A tyrosine projecting from a helix, next to the edge of a β-sheet, marks the binding site on this target, a bacterial thiamine-binding protein domain-containing protein. The binder is a 66-residue minibinder. All structures and binding outcomes described here are computed predictions, with no measured affinities behind them.

Target sequence: MSIIVSTHYHVSGVKNDNDVRKALQALYDIFASGGLGQATFEITDHEYARLVVKHKDDVIPSVPAMNEALAKAGNYEIVQ

Starting binder sequence: DEIDKEIEKYLIEYLKKNYDEYEIIIKLPNMIIFVARSSKRKEIVMIDMKNPEEKLEFLKELLEQQ

Here is the predicted structure of the unmutated complex.
Amino acid sequence: MSIIVSTHYHVSGVKNDNDVRKALQALYDIFASGGLGQATFEITDHEYARLVVKHKDDVIPSVPAMNEALAKAGNYEIVQ
Amino acid sequence: DEIDKEIEKYLIEYLKKNYDEYEIIIKLPNMIIFVARSSKRKEIVMIDMKNPEEKLEFLKELLEQQ
């Protein structure tokens, strides 16, 4: 039995719904192959959008892998 | 086909429990993207798994943890 946990990130460059769609499409393959499961974006009033990844607790999200995918989609980057 | 109906059942239950409004944007066998709103925020969410069976299991787990 595993449980689902949430890991939170701030992402630069994601300003509108179109940016979110591009970012999620870029993350699509990593999430399927990496066992991550769910990505949620919330666009905020401040400099960074919030990305929440829900994943099983025995899976560790890879920031380098996510940033590589995001960079291919546009000027998007996880900053923390 | 039966697994797709079951996935939809759990997806709708999850959405109704967590949000006031939702709109499904993309629906593929292994991936769903939706927009959802609550009183304070709007979120754009992707659920993506290797196959429909894992998607169903993930949705059931999400509901059970609430």

In the starting model, that tyrosine, target Tyr28, meets binder Met31, Met46 and Asp48. The binder's third strand pairs with the sheet edge, with backbone hydrogen bonds from Ile44 to target Phe41 and from Met46 to target Ala39. Its second helix sets Phe58, Glu61, Leu62 and Gln65 against target Ile4. Each trial alters the best design so far, initially this starting binder, and is compared with it.

In trial 1, Ile47Tyr is predicted to be neutral. The isoleucine, on the third strand, rests against target Gln38. Tyrosine keeps that contact and adds a hydrogen bond to the same residue, but with no evident benefit, so Ile47 stays.

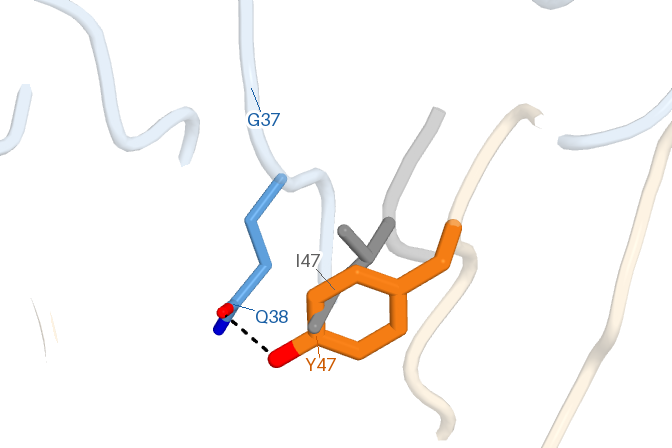
Ile47Tyr beside target Gly37 and Gln38, with the old side chain in gray, the new one in orange and target residues in blue. Here and below, any dashes link polar atoms that lie close in one sampled model; some don't hold up in repeat predictions, and the text doesn't count them.

Trial 2, Glu57Ile, leaves predicted binding about the same. This glutamate on the second helix only grazes target Lys56, and isoleucine makes no persistent contact with the target. The position appears peripheral, and the substitution is not kept.

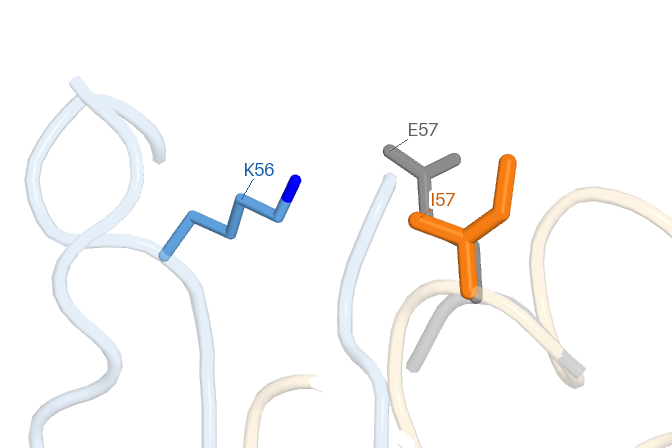
Glu57Ile, shown with target Lys56.

Trial 3 combines Glu61Tyr and Leu62Val and is predicted to impair binding. Both original helix residues lie against target Ile4, whereas the variant cannot be placed on the target with confidence. Valine is shorter than leucine and less suited to a helix, which may loosen this patch, but either substitution could be responsible. Both are dropped.

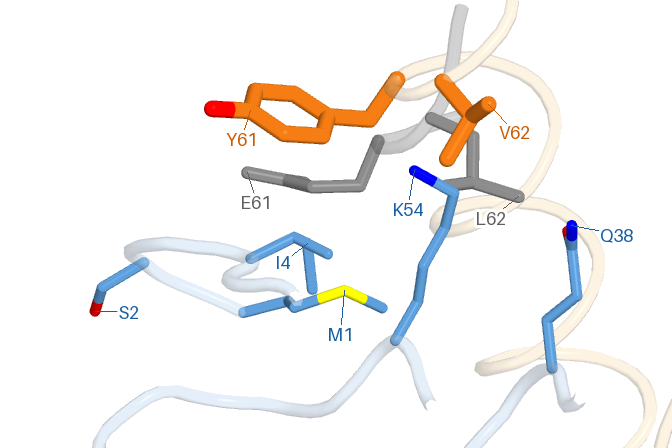
Glu61Tyr and Leu62Val with target Met1, Ser2, Ile4, Gln38 and Lys54.

Met31Thr, in trial 4, is predicted to be neutral and is not retained. Methionine reaches from the second strand to target Tyr28, which the shorter threonine scarcely contacts. Elsewhere, binder Glu57 gains a salt bridge to target Lys56. Either the methionine contributes little or the new ion pair offsets its loss.

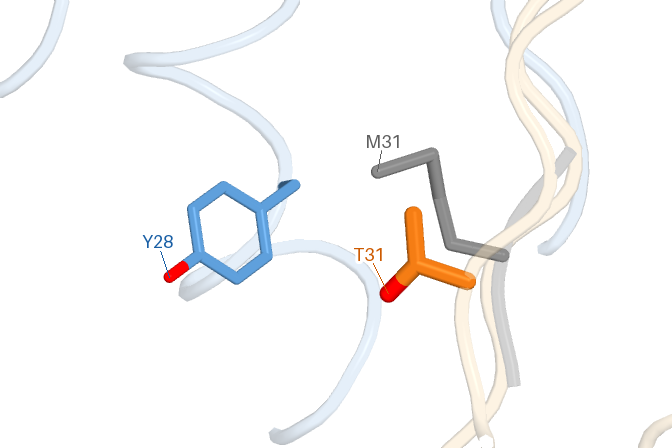
Met31Thr next to target Tyr28.

In trial 5, Lys42Tyr with Glu61Pro is predicted to be strongly deleterious. Lys42, on the third strand, forms a salt bridge with target Asp17, and Glu61 touches target Ile4; no reliable model of the new contacts emerges. Tyrosine removes a complementary charge and proline tends to disrupt helices, so both are plausible causes. Neither is kept.

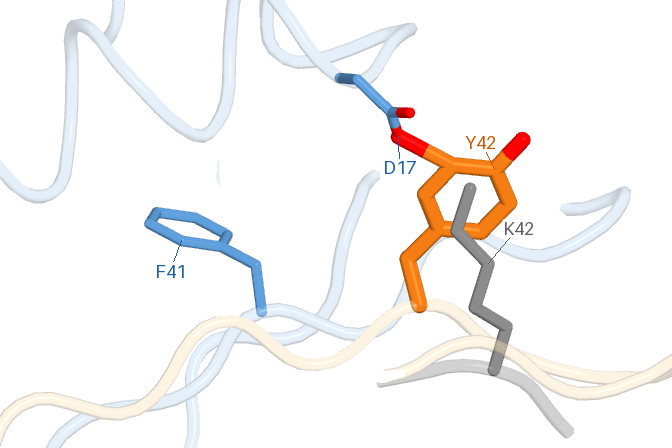
Lys42Tyr with target Asp17 and Phe41.

Trial 6 introduces Val45Glu, which is predicted to impair binding and is discarded. Valine sits in the middle of the pairing strand, against target Gln38 and Thr40. The variant's binding mode is uncertain, but a long, charged side chain with a lower preference for strands may fit poorly between these neutral neighbors.

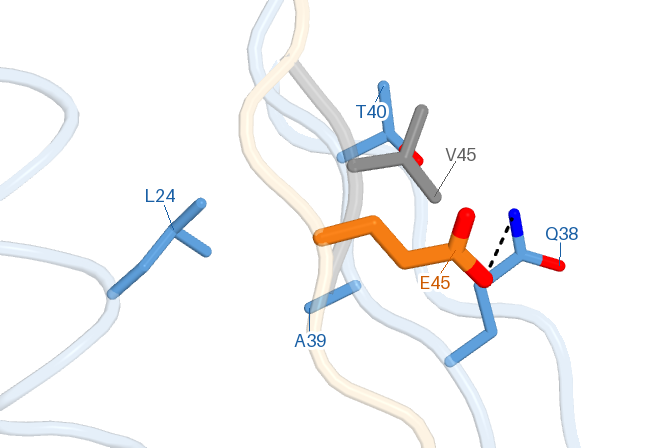
Val45Glu with target Leu24, Gln38, Ala39 and Thr40.

In trial 7, Ile44Gln makes no appreciable difference to predicted binding. Isoleucine contacts target Asp17, Val20 and Leu24. Glutamine gives up Leu24 but hydrogen-bonds to Asp17 and preserves the backbone bond to target Phe41, while binder Glu43 gains a salt bridge to target Arg50. Polar contacts seem to compensate for lost hydrophobic packing, and Ile44 remains.

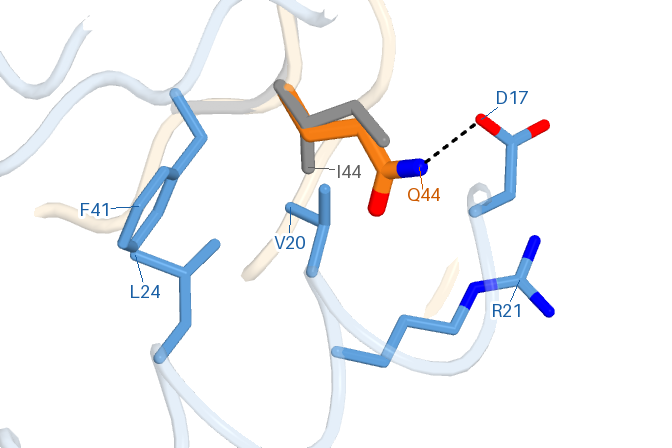
Ile44Gln among target Asp17, Val20, Arg21, Leu24 and Phe41.

Trial 8 pairs Ile44Lys with Phe58Trp and is predicted to be neutral. Lysine loses the isoleucine's packing and its backbone bond to target Phe41. Tryptophan keeps the phenylalanine's contacts with target Ile4, Gly37 and Lys54, extends to His55 and Lys56, and hydrogen-bonds to Gln38. Binder Arg41 also gains a salt bridge to target Glu42, and binder Asp48 leaves target Ala32. Gains and losses may cancel, though neither substitution is tested alone. The pair is not adopted.

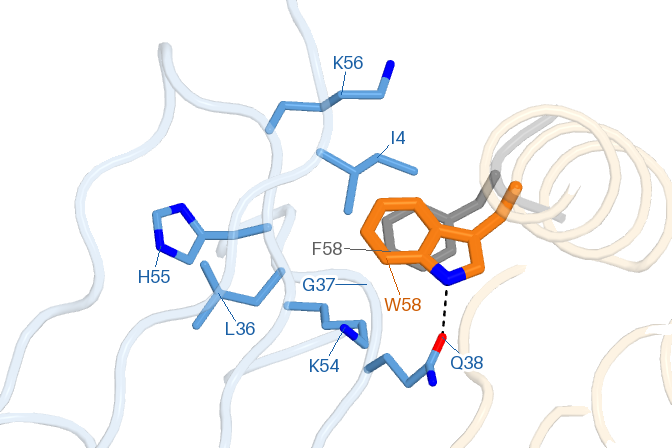
Phe58Trp with target Ile4, Leu36 to Gln38, and Lys54 to Lys56.

Phe58Glu, in trial 9, is predicted to impair binding severely and is rejected. The aromatic ring covers target Ile4, Gly37 and Lys54, and without it the complex is not modelled with confidence. Although glutamate might in principle pair with the lysine, the result suggests that this patch needs nonpolar cover more than an opposite charge.

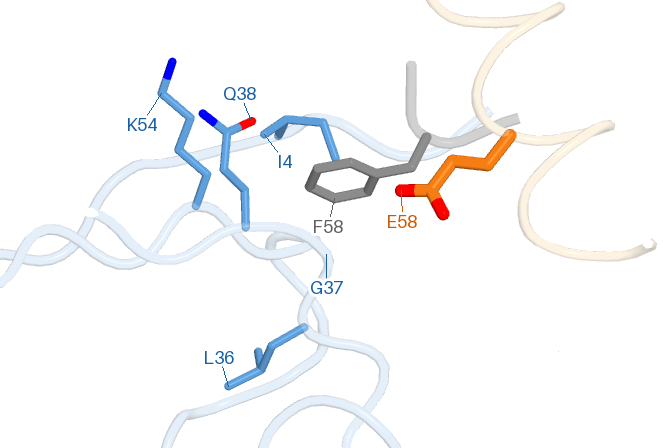
Phe58Glu with target Ile4, Leu36, Gly37, Gln38 and Lys54.

In trial 10, Met49Trp and Phe58Ile together are predicted to be deleterious. Met49, in the loop after the third strand, has no stable target contact at this stage, and the placement of both new side chains is uncertain. Isoleucine may cover the patch around target Gly37 less well than a flat ring, but the bulky tryptophan could also be at fault. The starting binder remains the best design so far.

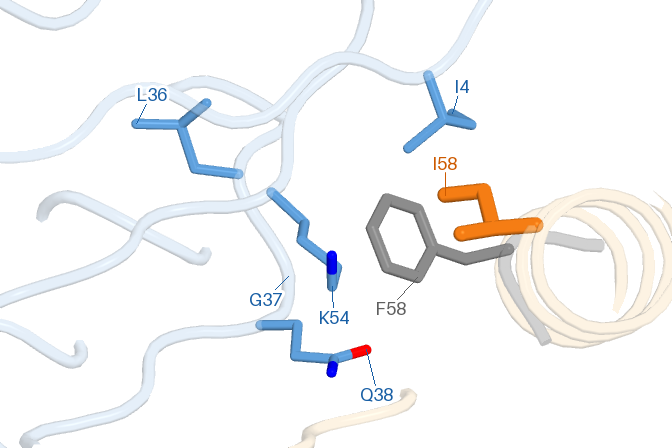
Phe58Ile with target Ile4, Leu36, Gly37, Gln38 and Lys54.

Trial 11, Asp48Ala, is predicted to improve binding greatly. The aspartate, at the end of the third strand, lies against target Tyr28 and Ala32. Alanine still touches Tyr28 and forms a backbone hydrogen bond with target Gly37, extending the strand pairing. Binder Lys50 gains a backbone bond to target Ala32, and binder Arg41 a salt bridge to target Glu42. A methyl group probably lets the backbone settle closer while avoiding the cost of burying a charge on a nonpolar surface. This variant becomes the best design so far.

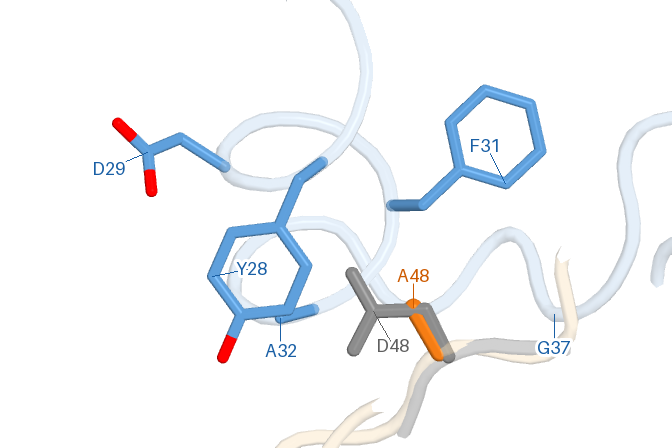
Asp48Ala with target Tyr28, Asp29, Phe31, Ala32 and Gly37.

In trial 12, Arg41Met with Lys42Met is predicted to be highly deleterious. The original residues form salt bridges with target Glu42 and Asp17, respectively. Met41 merely rests on Glu42, Met42 only brushes the target, and binder Glu61 loses a salt bridge to target Lys56. New packing elsewhere does not compensate. This end of the strand appears to depend on charge complementarity, although the shares of the two positions are unresolved. Both basic residues stay.

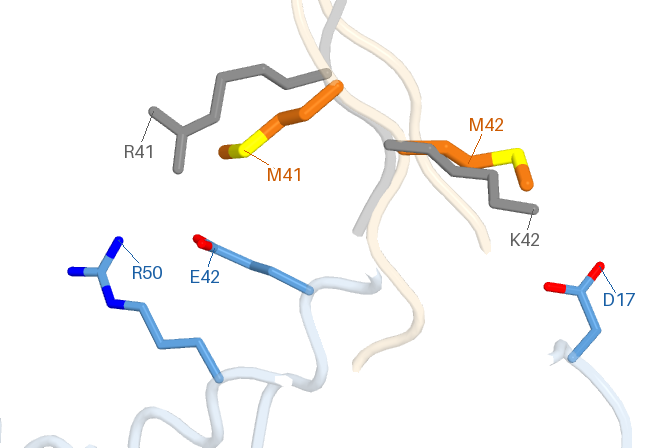
Arg41Met and Lys42Met with target Asp17, Glu42 and Arg50.

Arg41Tyr and Ile47Asp, in trial 13, bring a large predicted loss of binding and are discarded. Tyrosine touches target Glu42 but cannot replace the salt bridge, and aspartate gives up most of the isoleucine's contact with target Gln38. Among other shifts, binder Tyr14 gains a hydrogen bond to Gln38, binder Phe58 loses contact with it, and the bridge from binder Glu61 to target Lys56 disappears. Lost charge pairing and lost packing may both contribute.

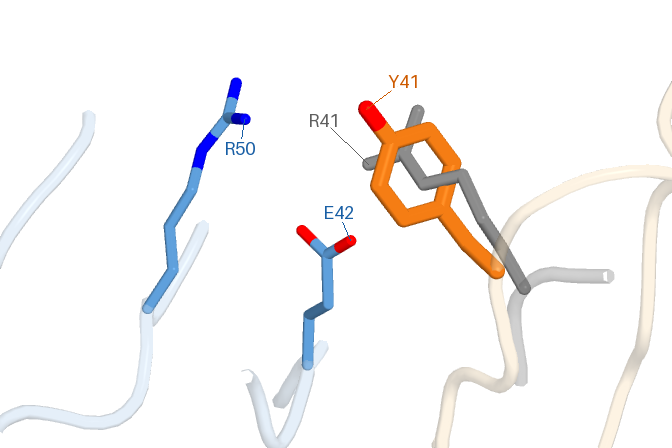
Arg41Tyr near target Glu42 and Arg50.

In trial 14, Ala48Asn is predicted to impair binding markedly. Asparagine retains the contact with target Tyr28 and the backbone bond to target Gly37, and even adds a hydrogen bond to the Tyr28 backbone. However, binder Lys50 loses its backbone bond to target Ala32. Like the similarly sized aspartate, asparagine seems too large or too polar for the following loop to seat well. Ala48 is retained.

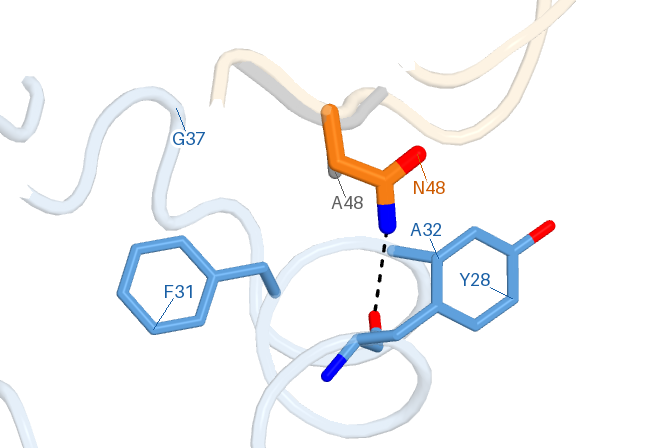
Ala48Asn with target Tyr28, Phe31, Ala32 and Gly37.

Trial 15 combines Lys40Gly and Val45Ser and is predicted to be beneficial. Binder position 40, in a loop, has no lasting target contact before or after. Where valine packs against target Gln38 and Thr40, serine contacts Thr40 and hydrogen-bonds to it. Binder Ala48 also gains contact with target Ala32, and binder Gln65 with target Ile3. A small, neutral hydroxyl may suit this polar face better than valine or glutamate, but glycine could also help by relaxing the loop. Both substitutions are carried forward.

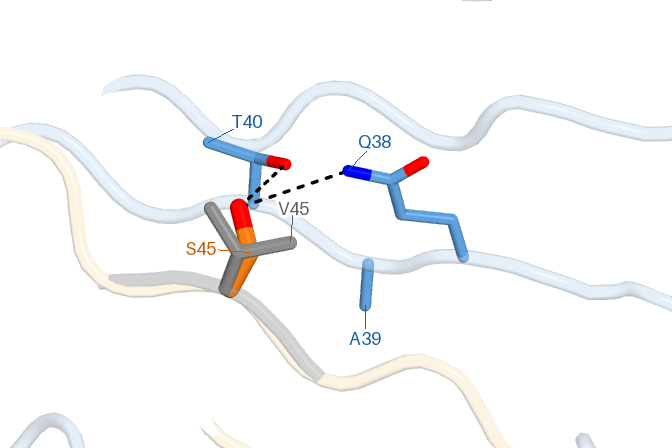
Val45Ser opposite target Gln38, Ala39 and Thr40.

In trial 16, Asp4Glu with Lys55Leu is predicted to improve binding, and both are kept. These positions, in the binder's first and second helices, make no sustained target contact in either form. Elsewhere, binder Met49 and Lys50 gain packing along target Ser33 to Gly35, while binder Asn30 and Phe58 lose packing against target Tyr28 and Lys54, respectively. Direct contacts do not explain the gain, which may reflect a change within the binder's fold.

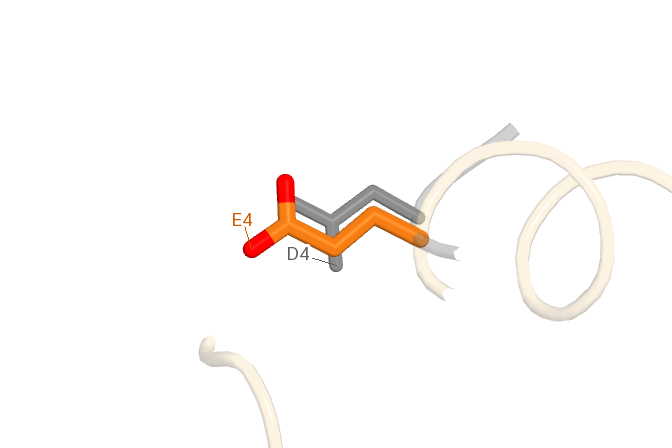
Asp4Glu, with no target residue near enough to be drawn.

Ile47His and Gln65Phe, in trial 17, are together predicted to be deleterious and are not kept. Histidine maintains the contact with target Gln38 and hydrogen-bonds to it, as does binder Tyr14, but binder Ser45 loses its own bond to that residue. Binder Ala48 also loses contact with target Phe31 and Ala32. Phenylalanine hardly reaches target Ile4 and cannot reproduce the glutamine's hydrogen bond to its backbone. That loss is a plausible cause, though the strand changes may matter as well.

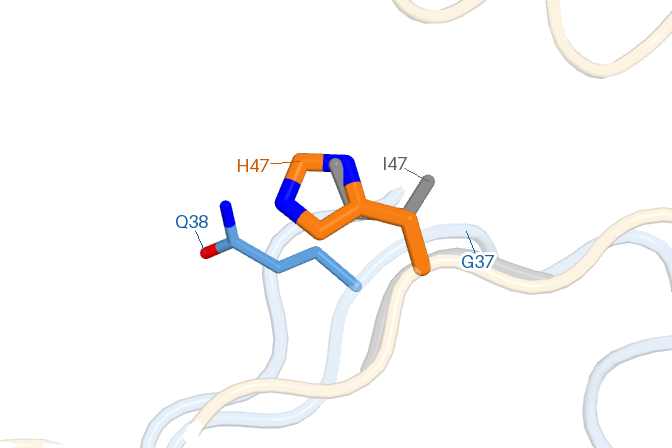
Ile47His beside target Gly37 and Gln38.

In trial 18, Ala48Gly is predicted to impair binding. Glycine preserves the backbone bond to target Gly37 but loses the alanine's packing against target Tyr28, Phe31 and Ala32. Binder Asn30 also loses a hydrogen bond to Tyr28, and binder Lys50 its contact with target Gly35. Small size alone therefore seems insufficient: the methyl group probably fills a shallow hollow and restrains the backbone. Alanine stays.

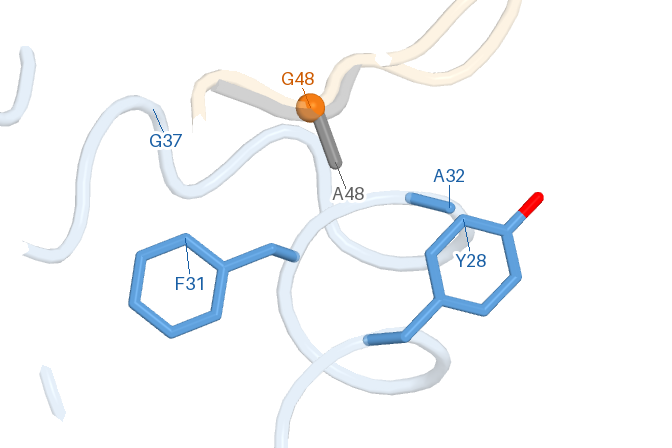
Ala48Gly with target Tyr28, Phe31, Ala32 and Gly37.

The best design overall comes from trial 16. It carries Asp4Glu, Lys40Gly, Val45Ser, Asp48Ala and Lys55Leu, has a confidently modelled interface, and is predicted to bind far better than the starting binder.

Final binder sequence: DEIEKEIEKYLIEYLKKNYDEYEIIIKLPNMIIFVARSSGRKEISMIAMKNPEELLEFLKELLEQQ

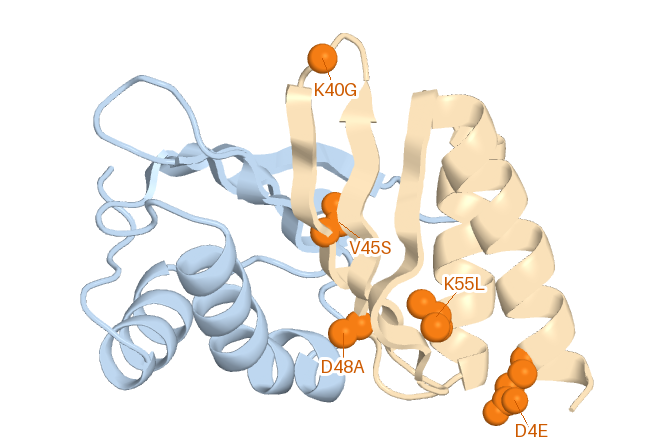
The final complex, with the target in pale blue, the binder in pale orange and the side chains that differ from the start as orange spheres.

For this target, the predictions favor a binder strand whose backbone pairs with target Phe41, Ala39 and Gly37 through positions 44, 46 and 48, followed by a loop that bonds to the backbone of target Ala32. The clearest preference is for alanine at binder position 48, where aspartate, asparagine and glycine all fare worse. Binder Met46, which is never varied, fills the hydrophobic surface of target Leu24, Leu27, Tyr28 and Phe31. Along the same strand, position 44 accepts isoleucine or glutamine, and position 47 isoleucine or tyrosine. Position 45 disfavors glutamate and accommodates serine, whose benefit is seen only alongside Lys40Gly.

On the flanks, the favored binder keeps basic residues at positions 41 and 42, facing target Glu42 and Asp17, and an aromatic ring at position 58, over target Ile4 and Gly37. It also keeps Glu61, Leu62 and Gln65 around target Ile4, although the evidence for these and for the basic residues comes only from paired substitutions. The predictions argue against acidic side chains at binder positions 45, 48 and 58, against removing both positive charges at the start of the strand, and against assuming that an extra side-chain hydrogen bond will improve a design.